The target is a lysin, a type of enzyme that breaks down bacterial cell walls, and the sequence here may cover only part of the protein. The starting design, a 92-residue minibinder, sits mainly against a site of strands, loops and helices where nonpolar side chains lie among charged and polar ones.

Target sequence: MVNFYSGVAGRRPGKPTFAIIHNDAGSINATASYYSHWLPTHQAELGFAHVYIAKDGRYQAENYDNMAWHAGNGYANQWALSWEVCQSLGATDADFKATEERVFQDVANAFKQYGLVPNRTTVRLHREYSATDCPHRSWALHGQAVQAVQDYFIAGIQRYMGGGSTSTGNEYTSQNTTYTLNKELLDMYLIFTVDTKRWYISNGVGVRYIRTTRMLANYQDNFGKLQLPTDKMYQVELDKEFGVTATKP

Starting binder sequence: DDDDLTPKQKELRKVMKFMSKISIQFHNLTLLVFGLKPEENLGFNIEDVTDLKKRVDKTDYSEDQKEFLKLIIEFLRDQYKEIKKKYKKLIQ

Co-folded model of the target and the binder:
């Protein structure tokens, strides 16, 4: 059974041994708040990192003891901790570098947790493990060579190994996040049977008859606000699609 | 590979895929709706939603939205229990 962000990529074979700092190739709108709402509806197999840091704050998508699918490479996915420096296409140089500093502090905290020391073995680039331009903005700013960018990251992380601090944005969590439900999260729809005039809720696996006018009004109002779909079919089509589970009212 | 499976094995695979889909929907619902971190949500049980529904009541959602969330939670719970019964019959 697969659970998103609760080990969907699997448990690591051992403690992490290095870190990769990615750039998200995101617009100015690719904020930590955005990722906190978007990633749960994203197919995890398309990729995710452990932590996302943008100008507005930090979102952690996965436990460090679990793998993330961040590198397109089995070894790096098994053994690397992973960060995204967000808004990497849309931020100014000043804002991007400030976000990098907040990532360096976060990496330093994780390194202290796992007894890692920043060096050219423990701080690696995504492009070392797959065919990618990542980390494209860091690359462009910090010398356009693997070792030059590594050394910039290493120096940054080293500044915080002794416990230094930067201004932090918000920490996006269940208790500090306000967001609107969206249709990709629910993956649900209402069904109206045009001949029998019955309403059902479905998730594609089964159906439930909506028994009261109050429940129907609640479903219709919220589905309308979320732009969730409504299907129409004949009763026999619903019964065939879902078997005998299309039940009496 | 589908060519080598019996009808019972094909049905079992379909049932397991549906159980996984329902579980993922439930997990995503709890993470997004309540603003939970993935690690905070690990304890929610799709078959016993008592604590989850109590947590809905403590949110700042409107009463109408709280009712909607509870209806969805109950739908996923009941559907999971139903598909799990099919699973149990197939493995007898």
């Amino acid at each position: 059974m697969v659970n998103f962000y609760s080990g969907v990529a699997g448990r690591r074979p051992g403690k992490p041994t290095f870190a990769i700092i990615h750039n998200d190739a995101g617009s100015i709108n690719a904020t930590a708040s955005y990722y906190s709402h978007w990633l749960p509806t994203h197919q995890a197999e398309l990729g995710f990192a452990h932590v996302y840091i943008a100008k507005d704050g930090r979102y952690q998508a996965e436990n460090y003891d679990n793998m993330a699918w961040h590198a397109g490479n089995g070894y790096a996915n098994q053994w690397a901790l992973s960060w995204e420096v967000c808004q990497s296409l849309g931020a100014t140089d000043a804002d991007f570098k400030a976000t990098e500093e907040r990532v360096f502090q976060d990496v330093a905290n994780a390194f202290k947790q796992y007894g890692l020391v920043p060096n050219r073995t423990t701080v690696r680039l995504h492009r070392e493990y797959s065919a990618t331009d990542c980390p494209h903005r860091s690359w462009a700013l910090h010398g356009q060579a693997v070792q030059a960018v590594q050394d910039y990251f290493i120096a940054g992380i080293q500044r915080y190994m002794g416990g230094g601090s930067t201004s932090t944005g918000n920490e996006y969590t269940s208790q500090n996040t306000t967001y609107t439900l969206n249709k990709e999260l629910l993956d649900m729809y209402l069904i109206f049977t045009v001949d029998t005039k019955r309403w059902y809720i479905s998730n594609g696996v089964g159906v439930r008859y909506i028994r009261t006018t109050r429940m129907l009004a609640n479903y219709q109002d919220n589905f309308g606000k979320l732009q969730l779909p409504t299907d129409k079919m004949y009763q026999v089509e619903l019964d065939k699609e879902f078997g005998v589970t299309a039940t009496k009212p | 590979d589908d060519d080598d499976l019996t009808p019972k094995q094909k049905e079992l695979r379909k049932v397991m895929k549906f159980m996984s889909k329902i579980s993922i929907q439930f997990h995503n619902l709890t993470l997004l709706v309540f603003g939970l971190k993935p690690e905070e949500n690990l304890g929610f049980n799709i078959e016993d939603v008592t604590d989850l529904k109590k947590r809905v009541d403590k949110t700042d959602y409107s009463e109408d939205q709280k009712e909607f969330l509870k209806l969805i939670i109950e739908f996923l719970r009941d559907q999971y229990k139903e598909i799990k019964k099919k699973y149990k019959k197939l493995i007898q």

All structures and effects on binding are computed predictions, not measurements, and may be mistaken.

Binder helix 3 rests F68, I72, F75 and L76 on a surface that includes target M188, I201, Y219 and F223, while its E67 and D78 form salt bridges with target R214 and R208. From helix 1, binder F18 and I22 cover target V205, and binder K21 and Q25 engage target D187 and N203. Each step is compared with the working design, the best variant up to that point.

Step 1, Q25H+P38F, is predicted to be deleterious. Binder Q25 hydrogen-bonds to target N203 and the backbone of L186 and D187, an arrangement that a rigid histidine ring may not fit. Binder P38 has no stable target contact but could shape its loop. The variant cannot be placed reliably, so the cause stays open.

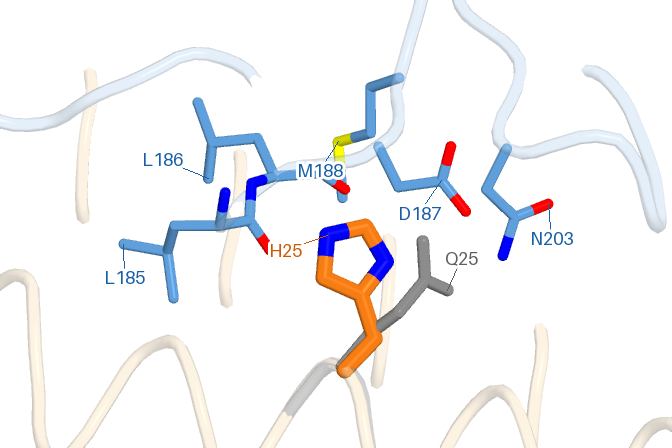
Q25H overlaid on the earlier pose, with the old side chain gray, the new one orange, and target residues including L186, D187 and N203 blue. Throughout, dashed lines are the polar contacts of just the one model drawn; the description keeps to bonds found in a majority of the models.

In step 2, I22Y+Q79N gives a predicted loss. Binder I22 lies against target V205, and binder Q79 grazes the same stretch. Tyrosine may be too bulky to replace isoleucine here, although the variant's binding mode is uncertain and neither edit is tested alone.

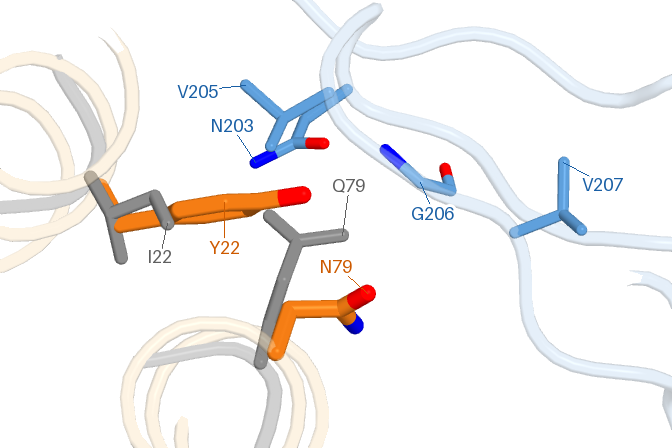
I22Y+Q79N overlaid on the earlier pose, beside target N203, V205, G206 and V207.

Step 3 makes the single edit F75S, which is predicted to be deleterious. The binder's phenyl ring spans target M188, I201, S202, N203, V207 and R208, and without it no dependable complex emerges. A small, polar serine probably leaves this broad patch uncovered.

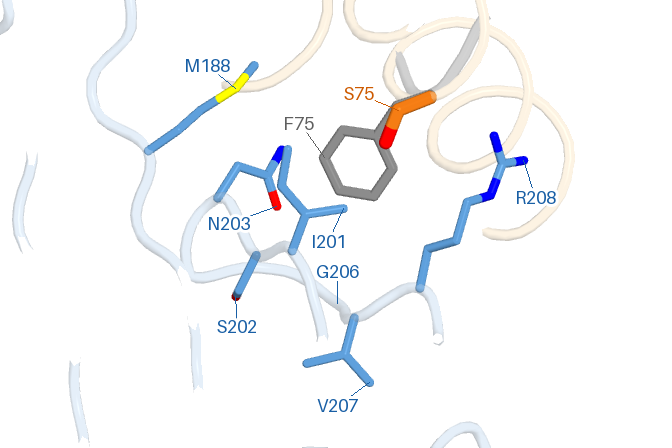
F75S overlaid on the earlier pose, among target M188, I201, V207 and R208.

K21S+F75Q, in step 4, brings a large predicted loss. Binder K21 forms a salt bridge with target D187 and a hydrogen bond to the target N203 backbone, both likely beyond serine's reach. Glutamine at binder position 75 offers length but no aromatic face. The variant's placement is unresolved, and either edit could account for the deeper loss than with F75S.

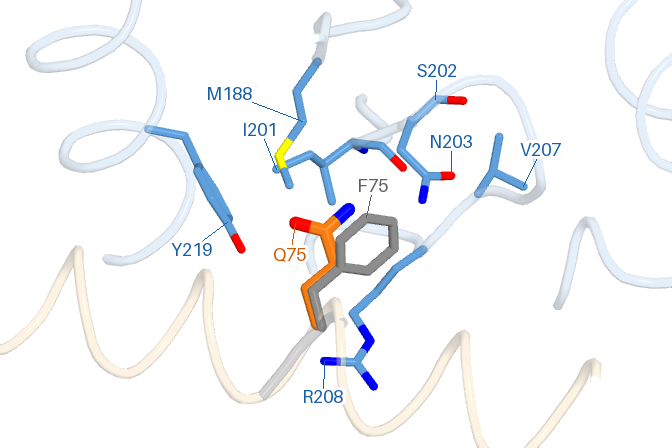
F75Q overlaid on the earlier pose, near target M188, I201, R208 and Y219.

Step 5, Q25S+K37Y, is predicted to be strongly deleterious. Serine is probably too short to fill the space that binder Q25 occupies beside target L186, D187 and N203. Binder K37 makes no lasting contact, but with no trustworthy model of the new complex, its edit cannot be ruled out as a cause.

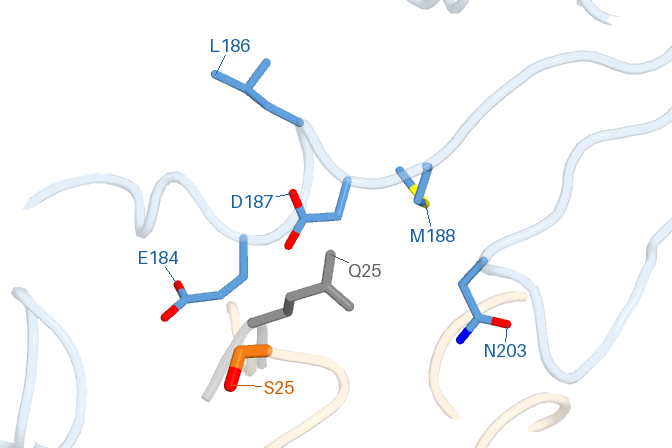
Q25S with target L186, D187, M188 and N203.

In step 6, L69I+E74L yields a predicted gain and becomes the working design. Local contacts do not explain it: before and after, binder position 69 has no stable partner and position 74 only brushes target R208. The binder shifts, and its E47, Y80 and Y87 gain hydrogen bonds to the target's R11 backbone, G7 backbone and W69, respectively. Binder L76 leaves target M188.

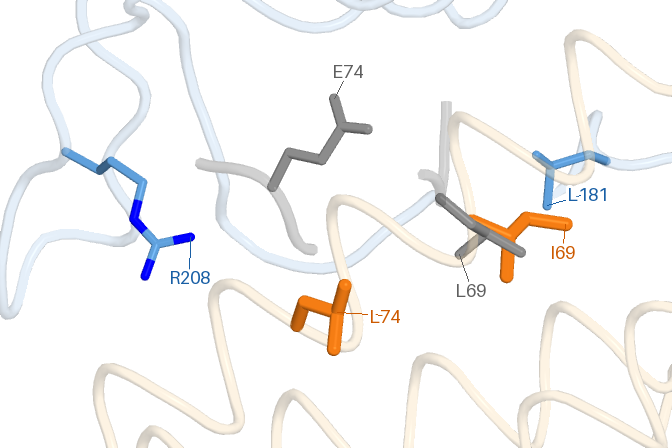
L69I+E74L with target L181 and R208.

Step 7 tests T59G+Q79H, with a large predicted loss. Binder Q79 now lies against target G206, where a ring may fit poorly. Binder T59 has no regular partner, though glycine could loosen its loop. Both explanations are tentative because the variant has no well-defined position on the target.

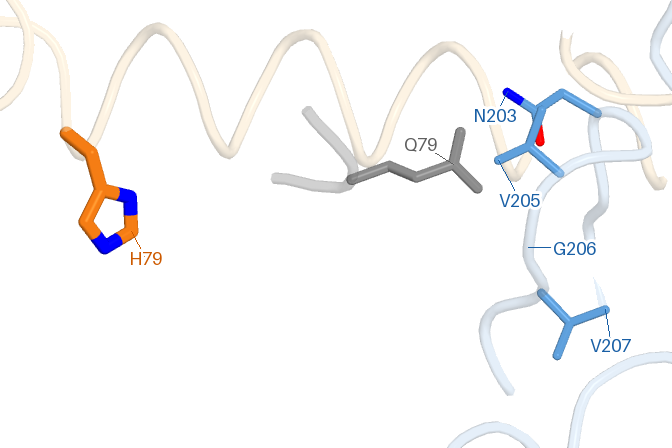
Q79H overlaid on the earlier pose, beside target N203, V205, G206 and V207.

N45R+I72K, in step 8, is predicted to be strongly deleterious. Binder I72 nestles against target M188 and Y219, and burying a lysine charge there would likely be costly. Binder N45 only skims target R11 and N66, but its replacement may also contribute. The new contacts cannot be assigned with confidence.

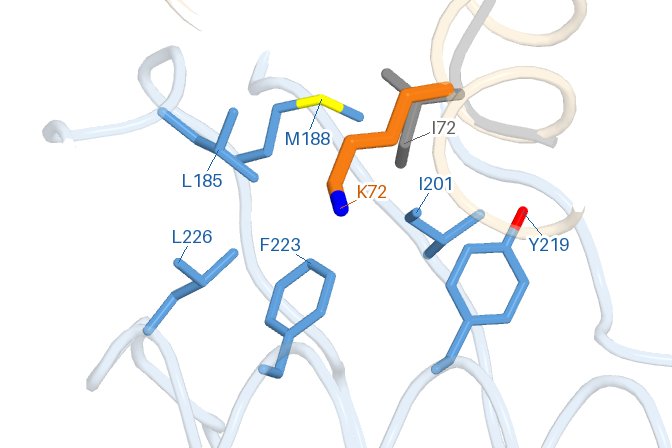
I72K overlaid on the earlier pose, among target M188, I201, Y219 and F223.

Step 9, Q25M+K58R, is predicted to be neutral and is not carried forward. Binder M25 trades glutamine's hydrogen bonds for close contact with target D187, M188 and N203, while binder position 58 remains without a steady partner. The hydrogen bonds from binder E47 and Y80 disappear. Set beside histidine and serine, methionine suggests that length and flexibility matter more at position 25 than the amide itself.

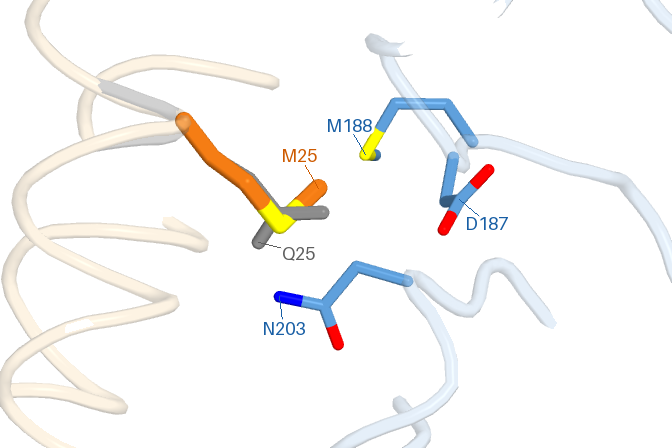
Q25M with target D187, M188 and N203, the old binder overlaid on the new pose.

In step 10, F44S produces a large predicted gain and joins the working design. Binder F44 only grazes target S6, whereas S44 uses its backbone to hydrogen-bond with target N73 and the backbone of target E128. Because these are main-chain bonds, the benefit may come from removing a bulky ring so the loop can settle. The binder also shifts, bringing its L12 against target E45 and its R13 into a salt bridge with that glutamate and contact with target W69. Contacts with target G7, V8 and R11 are given up.

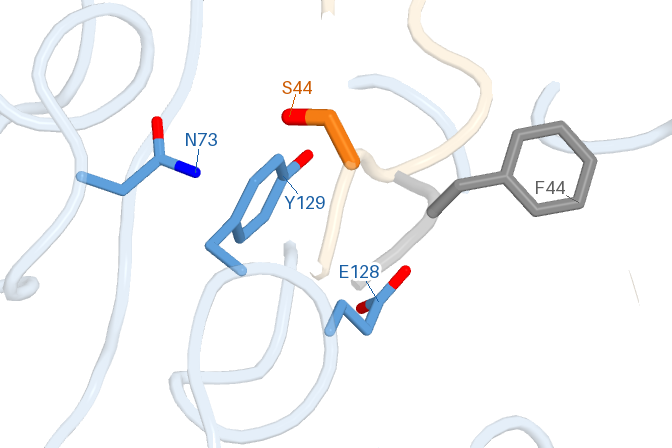
F44S with target N73, E128 and Y129, the old binder overlaid on the new pose.

A large predicted loss follows G35T+E67D in step 11. Binder D67 keeps the salt bridge to target R214, and binder position 35 loses only a marginal contact with target L181. However, the pose changes, separating binder L12 and R13 from target E45. A shorter acid or a less flexible loop might drive that movement, but the local contacts do not settle it.

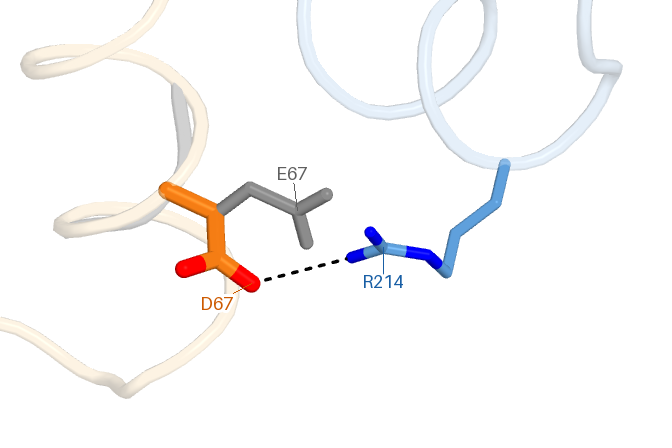
E67D with target R214, the old binder overlaid on the new pose.

Step 12, E40S+Y80N, is predicted to be strongly deleterious. Binder position 80 loses its hydrogen bond to the backbone of target G72, and position 40 has no stable contact in either form. The binder moves, breaking contacts from its L12 and R13 to target E45 and W69. This wider rearrangement may matter more than the lost hydrogen bond.

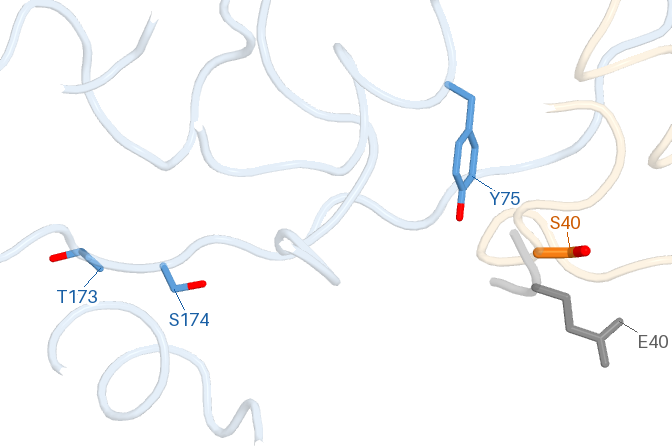
E40S with target Y75, T173 and S174.

For I24T+H27F, step 13, the result is a large predicted loss. Binder I24 and H27 both lie against target Y75. After the edits, binder T24 meets target L46 and binder F27 meets target G74. In this displaced pose, binder D4, L5 and M16 find new partners, but L12 and R13 lose target E45. The original pair plausibly helps hold helix 1 in register.

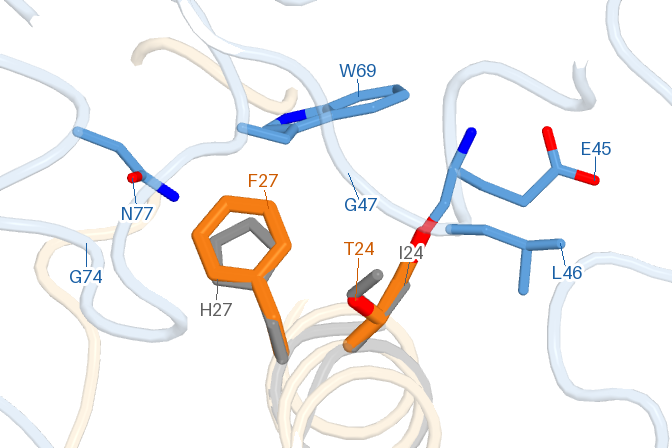
I24T+H27F with target E45, L46, W69 and G74, the old binder overlaid on the new pose.

Step 14, L71H+Y80H, is predicted to be beneficial, and both edits enter the working design. Binder L71 touches target Y219, whereas H71 also hydrogen-bonds to it and reaches target R208 and M215. A compact polar ring appears suited to this partly polar surface. Binder H80 gives up the bond to target G72, so that bond seems dispensable. Elsewhere, binder N41 meets target Y75, and binder N45 bonds to the backbone of target R127 and S130. Neither edit can be credited alone.

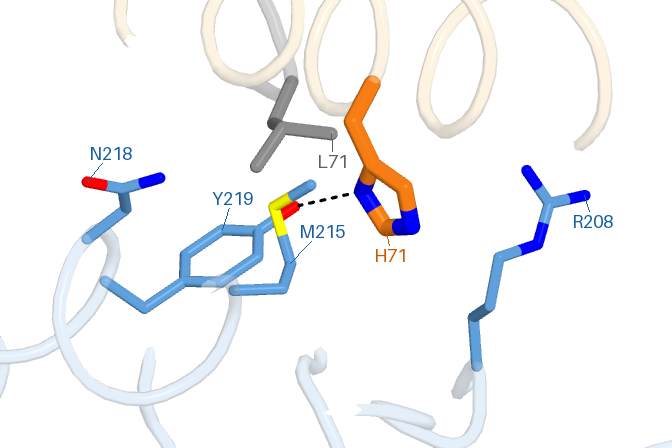
L71H with target R208, M215, N218 and Y219.

In step 15, N45M+D64E is predicted to be strongly deleterious. Binder N45 hydrogen-bonds along the backbone of target R127, E128 and S130, while M45, lacking the amide, keeps no stable contact. Binder D64 forms a salt bridge with target R214, but the longer E64 loses it and approaches the like charge of target D221. Either change could hurt, and binder L12 and R13 also leave target E45 as the pose shifts.

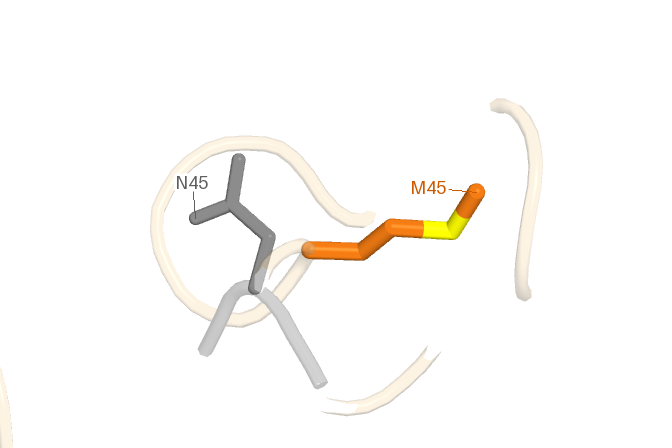
N45M, the old binder overlaid on the new pose, with no target residue near enough to draw.

Step 16, E39T+H71W, gives a large predicted loss. Binder W71 retains target R208 and M215 and adds I201 and I210, but loses both contact and hydrogen bond with target Y219. Binder position 39 sheds only a faint contact with target T121. The larger ring may force the accompanying shift, which takes binder L12 and R13 off target E45, though the edits are not separated.

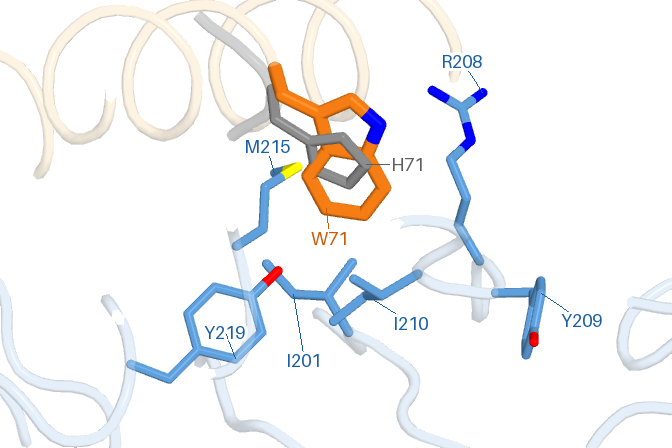
H71W with target I201, R208, I210, M215 and Y219, the old binder overlaid on the new pose.

The best design overall is the working design from step 14. It carries F44S+L69I+L71H+E74L+Y80H and shows a large predicted gain over the start, with a confidently modelled interface.

Final binder sequence: DDDDLTPKQKELRKVMKFMSKISIQFHNLTLLVFGLKPEENLGSNIEDVTDLKKRVDKTDYSEDQKEFIKHIILFLRDQHKEIKKKYKKLIQ

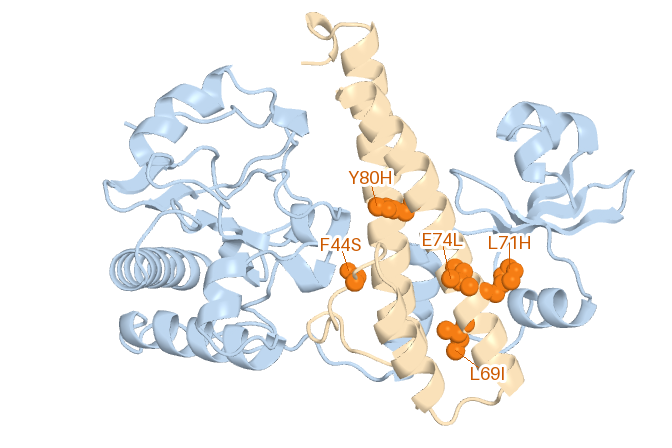
The final complex, with the target pale blue, the binder pale orange and side chains that differ from the start as orange spheres.

The predictions favor a binder with a nonpolar center on helix 3: an aromatic ring at position 75 over target M188, I201 and V207, supported by binder I72 and F68 against target Y219. A compact, hydrogen-bonding histidine appears to suit binder position 71. Around this center, binder acids D64, E67 and D78 pair with target R214 and R208.

On helix 1, they favor binder K21 opposite target D187, a long, flexible glutamine or methionine at position 25, and binder I22 against target V205. Binder I24 and H27 lie on target Y75, and binder L12 and R13 hold target E45, a contact repeatedly broken in the large predicted losses. In the binder loop, a small residue at 44 and asparagine at 45 allow backbone pairing around target E128.

The predictions disfavor losing the ring at binder position 75. With less certainty, because the edits come in pairs, they also disfavor charge at 72, extra bulk at 22, tryptophan at 71, short or rigid side chains at 25, methionine at 45, replacing Q79 with asparagine or histidine, and changing the length of the acids at 64 and 67.